Engineer: The target is Wound-induced protein 1, from Pentapetalae.

Target sequence: MEGEDSEKAKNKTTVTVLYQALTSKDVDVVHFLLAPYLEWWFHGPPTHQHLNRLLTGAPPYDSSFKFIPLSIIAFGSMVLVEGYDDVRSISWVYAWIFTDKIITQVMEYYNTSVTITRLSSLHIRSQLGNCQYVWQSKLSDNKSVPGLVLAL

Starting minibinder: SKRERLRLVLRNLLGLSDEQIEEVIEALFPDEGGPKTIDVQVDDDVYLNIYKDPDGNIFIFVFEDDEDDEGQFYVVERNADGELTVTPRPRRR

Predicted structure:
């Protein structure tokens, strides 16, 4: 219990530093925090592969895009980061997955359409006993992809 | 058990059929075990991305999207000189 809470705090701190580096475009720090072999899932329009272009040194799609997080939540081996770009009306979610204190997998989600996550809070509440944790986006309806993450 | 809880969540919250649930269970719990990531379309516009970590914890990302939108999988490697390379891999073919 104590070691798990300490590990969650360390993972959250690592991701906080990561987003400071992403915001300042300090690619050396970002590379230092990632495993040498990283599994990477991306869901969204190809023009929202902002992280990929930063890490490979390619020109950004839009130099004004910022990786400014609205929330950073750690649970288990995962740290979830949600953000919203007001200028472009783009919501995004990242899941940073740790193995032995190193980020070994990342899952990116950028909004891709006007499709709505329709699960009601009543349905979610009925399943809380089966989940260790339920993360639900704090953004308004129609802005989050994903709007819900369940940990079992 | 986590497997039993997963079945209940897939059925009662996410509305999967028994056939869909068993496909998820088989994909997520192979004989070799270990961590696993799968992507499942459960309705025209509803997708699940499911990750099982090395300790057997299960995370379900629930999202809606256009069914024609393809996700992309990448492998990122750092060479001996410290340079990163990003290699795309197909995910939904």
């Amino acid at each position: 219990m104590e070691g798990e809470d300490s590990e969650k705090a360390k993972n959250k701190t690592t991701v906080t530093v990561l987003y400071q580096a992403l915001t300042s475009k300090d690619v050396d720090v970002v590379h230092f925090l990632l495993a040498p072999y990283l599994e990477w899932w991306f869901h969204g329009p190809p023009t929202h592969q902002h992280l990929n272009r930063l890490l490979t040194g390619a020109p950004p799609y839009d130099s004004s895009f910022k990786f400014i997080p609205l929330s950073i939540i750690a649970f288990g081996s995962m740290v979830l980061v949600e953000g919203y770009d007001d200028v472009r009306s783009i919501s995004w979610v990242y899941a940073w997955i740790f193995t032995d204190k190193i980020i070994t997998q990342v899952m990116e989600y950028y909004n891709t359409s006007v499709t709505i996550t329709r699960l009601s809070s009543l349905h979610i509440r009925s399943q809380l006993g089966n989940c260790q944790y339920v993360w639900q986006s704090k953004l308004s309806d129609n802005k989050s992809v994903p709007g819900l993450v369940l940990a079992l | 058990s986590k497997r039993e809880r997963l079945r209940l969540v897939l059925r009662n919250l996410l509305g999967l059929s028994d056939e869909q649930i068993e496909e998820v269970i088989e994909a997520l719990f192979p004989d070799e075990g270990g961590p696993k990531t799968i992507d499942v379309q459960v309705d025209d516009d509803v997708y699940l991305n499911i990750y099982k970590d090395p300790d057997g914890n299960i995370f379900i990302f629930v999202f809606e999207d256009d069914e024609d939108d393809e996700g992309q999988f990448y492998v990122v490697e750092r060479n001996a000189d410290g340079e990163l390379t990003v290699t795309p891999r197909p995910r939904r073919r």

Analyst: All structures and outcomes here are computed predictions, not measurements.

Engineer: Round 1 makes R5T/L8N/F61N in the binder. What happens?

Analyst: It underperforms the start in silico, with no reliable pose. Binder R5 and L8, on helix 1, originally touch target N130, while F61, on strand 3, sits among target M78, A95, M107 and Y109. A small polar asparagine probably suits that hydrophobic patch poorly, though the helix edits may contribute.

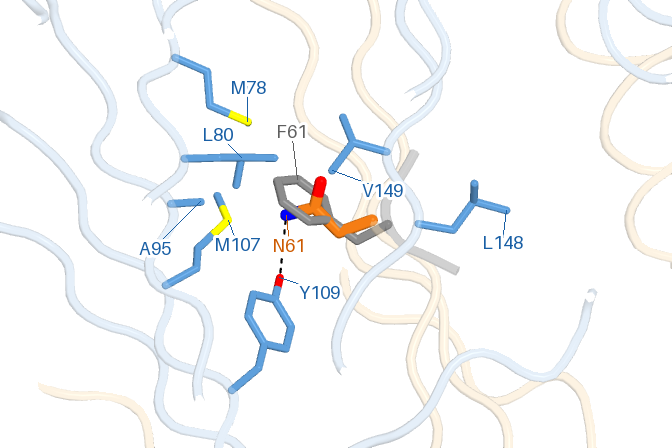
F61N is shown near target M78, M107 and Y109, with the old side chain gray, the new one orange and target residues blue. Throughout, dashed lines are the polar contacts of just the one model drawn; the text counts only contacts that most of the models share.

Engineer: How does L6Y/D66S/L84E compare with the start?

Analyst: Predicted binding is about the same, so the start stays. On binder strand 5, E84 gains a hydrogen bond to target H31 but gives up leucine's contact with target L55. Binder Y6 loses target L152, and loop residue S66 makes no lasting contact. Gains and losses may cancel.

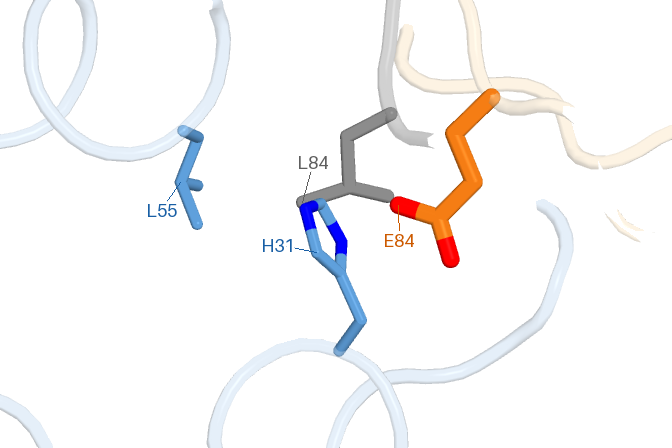
L84E is shown beside target H31 and L55.

Engineer: What about L13Y/T37P/D39E/F61Y?

Analyst: Predicted binding is weaker, and the pose is uncertain. On binder strand 1, proline removes the T37 hydroxyl, where there was a hydrogen bond to target Q105; D39 only grazed target W41. The tyrosines add bulk and polarity where binder L13 and F61 met largely hydrophobic surfaces. Any of these could matter.

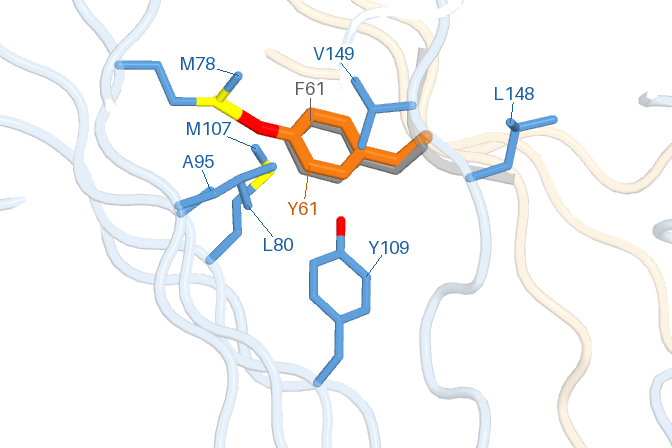
F61Y is shown among target M78, A95, M107 and Y109.

Engineer: And L13F/I60R/E64Y/R78I?

Analyst: It underperforms badly in silico, without a dependable pose. Binder I60 lay against target L150, an awkward neighbor for a charged arginine. Binder E64 and R78 hydrogen-bonded to the target backbone, and their replacements may not, while F13 could crowd target L119. No single cause is isolated.

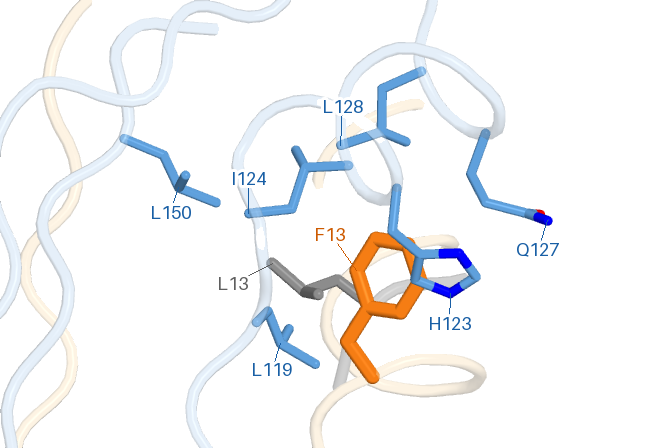
L13F is shown near target L119, I124 and L150.

Engineer: Round 5 tries E64F/G71P/V75L/R78K.

Analyst: The modelled interface deteriorates. Binder F64 touches target I116 and L119 but loses glutamate's hydrogen bonds. On binder strand 4, L75 loses target Y37, whereas K78 preserves the bonds to the target backbone. Binder P71 reaches target W41 and H43, yet proline may strain the strand.

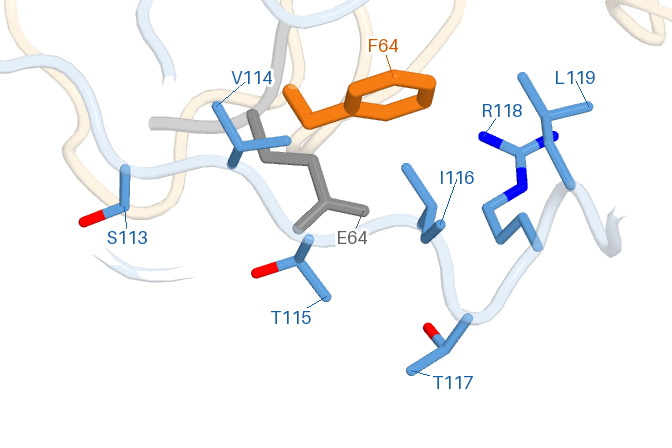
E64F is shown beside target I116, T117 and L119.

Engineer: What comes of N12L/F61I/G71F/V86Q?

Analyst: It roughly ties the start in silico. Binder I61 keeps target Y109, P146 and V149 while losing M78, A95 and M107, so a smaller hydrophobic residue seems tolerable in this combination. There may be compensation from binder F71 resting on target H43 and binder Q86 hydrogen-bonding to target N52. Binder L12 has no stable partner.

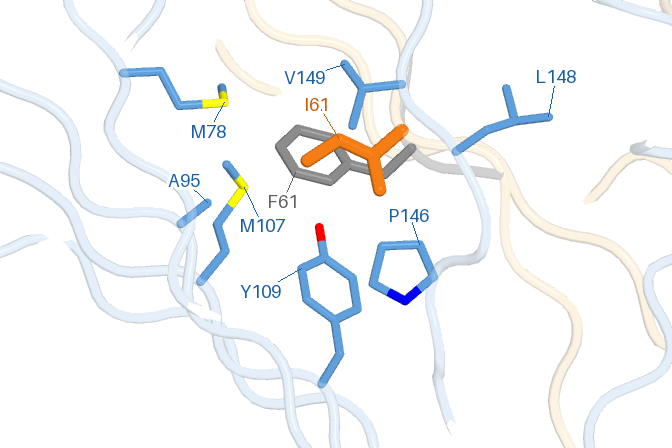
F61I is shown with target M107, Y109, P146 and V149.

Engineer: How does I60L/F61R/F73L fare?

Analyst: Predicted binding is much weaker, and no convincing pose emerges. Arginine at binder position 61 would bury a charge in the hydrophobic patch, a likely problem. However, the other edits also alter side chains that lay against target L150 and W41.

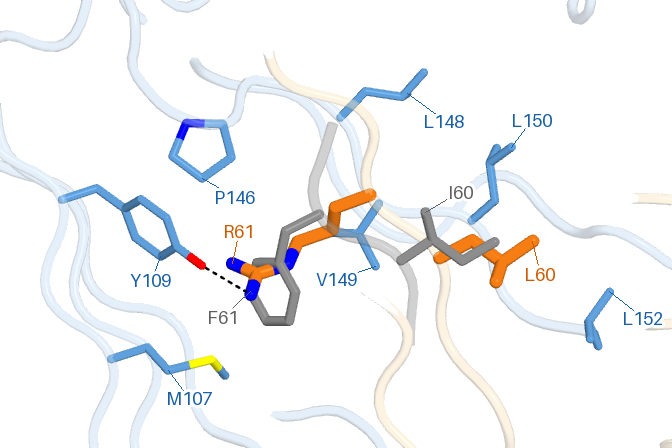
F61R and I60L are shown near target M107, Y109 and L150.

Engineer: And N12Y/V62F?

Analyst: Little changes in silico, leaving the start as the running best. Binder V62 paired its backbone with target L148 and leaned on that residue; F62 pairs with target G147 instead. Keeping a backbone bond may matter more than the side chain. Binder Y12 finds no steady contact.

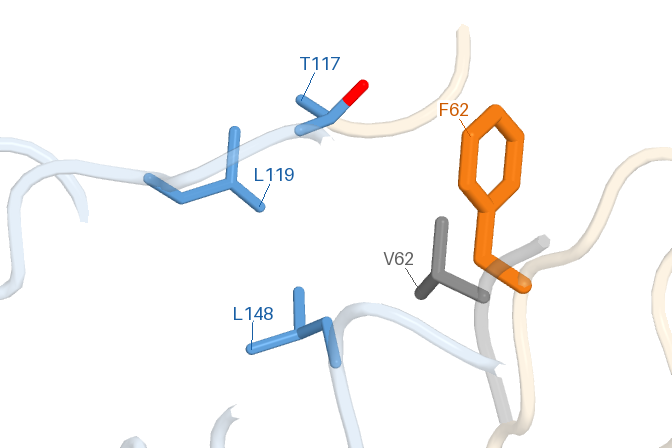
V62F is shown with target T117, L119 and L148.

Engineer: Round 9 brings D39F/E64F/G71D.

Analyst: Predicted binding is much stronger, and this becomes the running best. Binder F39 settles against target W41, which aspartate only brushed. Binder D71 also touches W41 and hydrogen-bonds to target H43, using a side chain glycine lacked. The pose shifts: binder F64 leaves target T115 through T117 for S113, its backbone bonding to target H43 and T112, and binder I58 pairs with target L119. E64F also appeared in a losing round, so credit belongs to the combination.

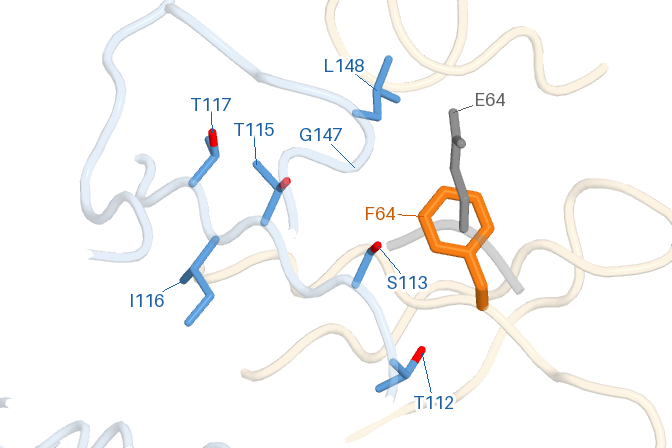
E64F is shown near target T112, S113 and T115.

Engineer: From that design, what does K2E/E70F/R78A do?

Analyst: The modelled interface deteriorates sharply. Binder A78 loses the hydrogen bonds to target H31 and P36, possibly loosening that end of strand 4. At its other end, binder F70 touches target F42 but loses the backbone pairing with G44 and contact with P46. On the helix, binder E2 lets go of target S121.

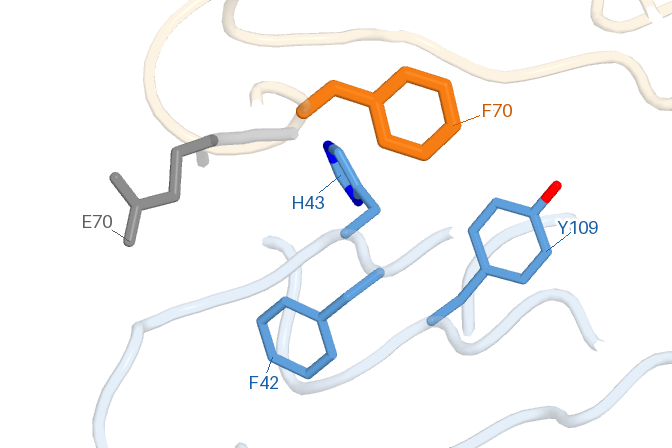
E70F is shown near target F42 and H43, with the old binder laid onto the new pose.

Engineer: What about K2R/N49F/F63Q/F73Y?

Analyst: It underperforms the running best in silico. On binder strand 2, F49 touches target W41 and M107 but cannot keep asparagine's hydrogen bond to target Y109. Binder R2, Q63 and Y73 gain hydrogen bonds to target L152, H43 and E39, respectively. These apparently fail to offset a shifted pose that separates binder F39 from target W41 and unpairs binder I58 from target L119.

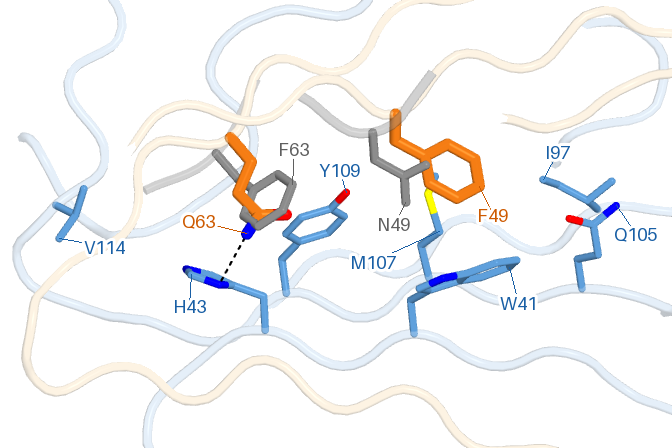
F63Q and N49F are shown among target W41, H43, M107 and Y109.

Engineer: Round 12 tries L13A/N49L/Y74H.

Analyst: Predicted binding is far weaker, with no trustworthy pose. Alanine shortens binder L13, which touched target C131, and leucine removes the polar group that binder N49 offered target Y109. Histidine may not replace binder Y74, which both lay against target W40 and hydrogen-bonded to target Q49.

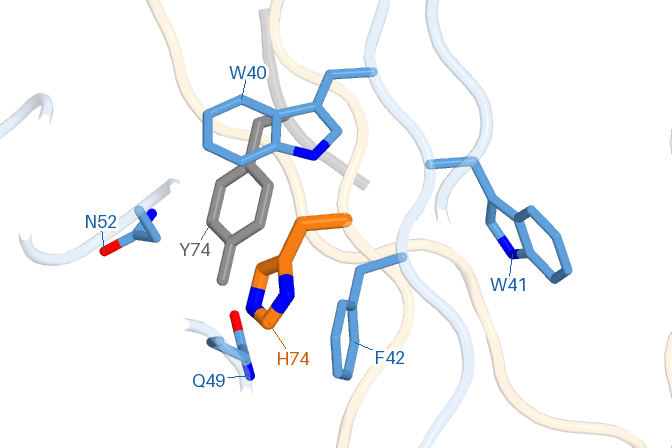
Y74H is shown near target W40 and Q49, with the variant laid onto the earlier pose.

Engineer: And N49L/Q72L?

Analyst: The modelled interface deteriorates. Binder L72 keeps its backbone pairing with target F42 and adds contact with target F42 and Q49. Binder L49 touches target W41 and M107 but loses the bond to Y109, and the pose shifts. As with phenylalanine there, extra hydrophobic contact seems a poor trade for that bond.

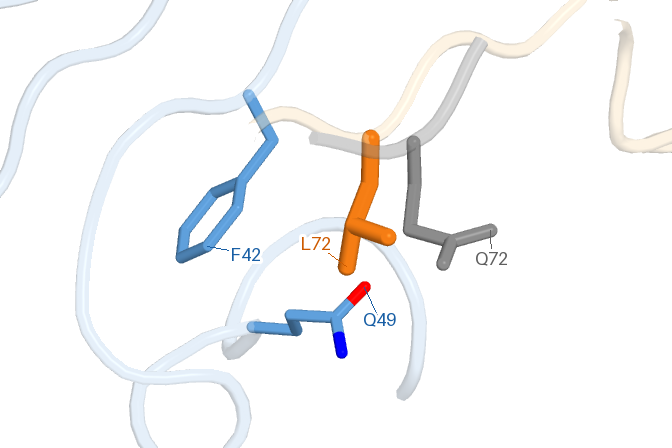
Q72L is shown beside target F42 and Q49.

Engineer: How does N49D/E70V fare?

Analyst: It outperforms the running best in silico and replaces it. Binder D49 keeps the hydrogen bond to target Y109 and adds one to H43; a carboxylate can accept from both. Binder V70, a good strand former, adds contact with target F42 while retaining P46 and the G44 pairing that phenylalanine lost. Either edit may help, although the pose shifts and binder I58 unpairs from target L119.

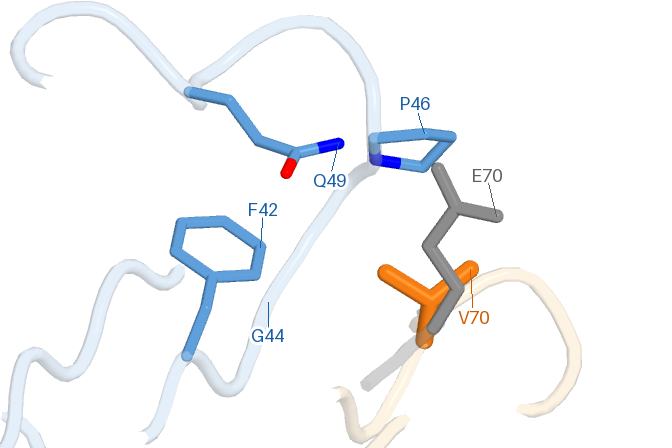
E70V is shown with target F42, G44 and P46.

Engineer: With those carried forward, what about D45N/V62T/R78S?

Analyst: Predicted binding is essentially unchanged, so these edits are dropped. Binder N45, in a loop, loses the salt bridge to target R118, which may be dispensable. Binder T62 keeps its pairing with target L148 and adds a hydrogen bond there. Binder S78 loses target H31 but, unlike alanine, stays paired with target P36.

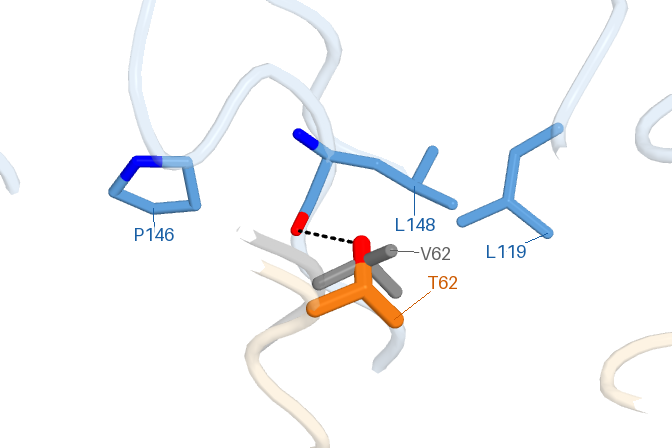
V62T is shown near target L119, P146 and L148.

Engineer: Round 16 makes R5Q/Q72R/R78K/L84V.

Analyst: The modelled interface improves, giving a new running best. Binder K78 keeps its bonds to target H31 and P36 and adds one to the L34 backbone, whose carbonyl would suit lysine's amine. The pose shifts, with binder Q5 trading target N130 for L119 and binder V9 joining it. Binder R72 and V84 retain their predecessors' contacts with target F42 and H31. R78K also featured in a losing round, so it cannot take sole credit.

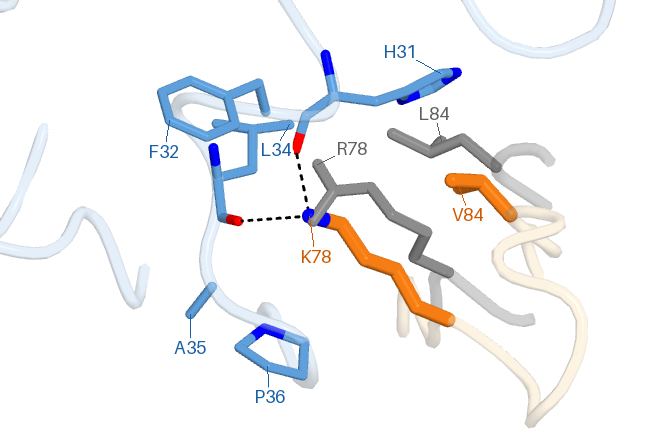
R78K and L84V are shown beside target H31, L34 and P36.

Engineer: What does E4Y/F61P do to that design?

Analyst: It underperforms heavily in silico and adopts a different pose. Binder position 4 has no steady target contact either way, which points toward F61P. Proline keeps target Y109 but loses M78, A95, M107 and I116, and probably distorts binder strand 3 too.

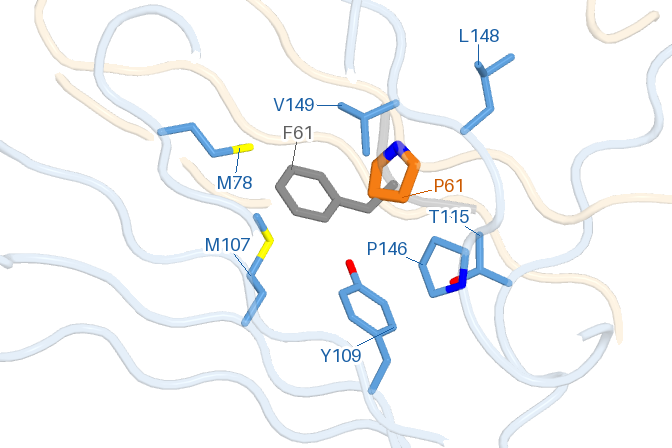
F61P is shown among target M78, M107, Y109 and P146.

Engineer: And L8I/I58L/Y74F/E77L?

Analyst: Predicted binding is much weaker. The strand pairings move: binder F74 pairs with target F42 instead of W40, and binder L58 with target L152 instead of L119. Without its hydroxyl, F74 also lacks the bond to target Q49. Binder L77 loses target Y37, while binder I8 remains peripheral. Even mostly conservative edits can apparently upset strand alignment.

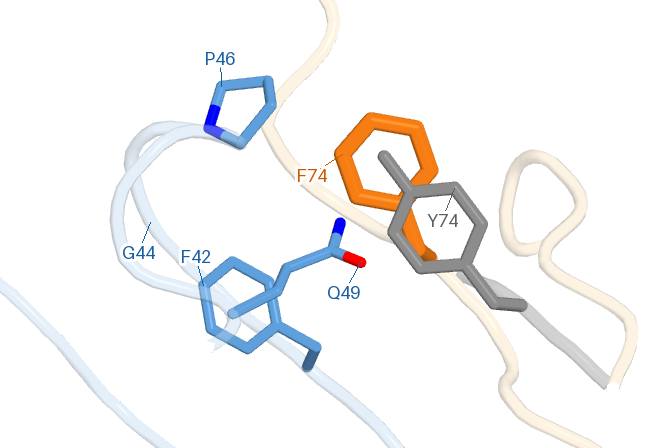
Y74F is shown near target F42 and Q49, with the old binder laid onto the new pose.

Engineer: Which design is best overall?

Analyst: The round 16 design, whose predicted binding is far stronger than the start's. It carries R5Q/D39F/N49D/E64F/E70V/G71D/Q72R/R78K/L84V.

Final sequence: SKREQLRLVLRNLLGLSDEQIEEVIEALFPDEGGPKTIFVQVDDDVYLDIYKDPDGNIFIFVFFDDEDDVDRFYVVEKNADGEVTVTPRPRRR

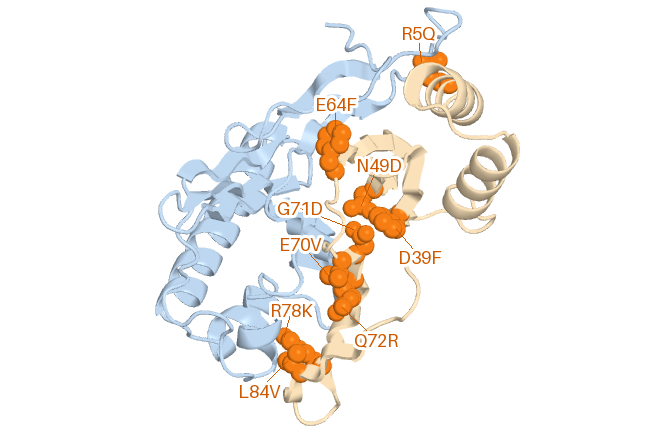
The whole final complex is shown with the target pale blue, the binder pale orange and side chains that differ from the start as orange spheres.

Engineer: What does this target want from a binder?

Analyst: The predictions favor backbone pairing, with binder strand 3 along target T115 through L119 and strand 4 along target P36 through G44. Binder position 61 suits a hydrophobic residue, with phenylalanine covering target M78, A95, M107 and Y109. Around target H43, they favor hydrogen-bond acceptors at binder 49 and 71, alongside aromatic F39 and F63. They also favor keeping binder F64 by target S113, V70 against target F42 and P46, Y74 reaching target Q49, and K78 bonding to the target backbone.

They disfavor charge or proline at binder 61, hydrophobic replacements at 49, and combinations that break strand 4's pairing. Because every round combines edits, these preferences for individual positions remain inferences.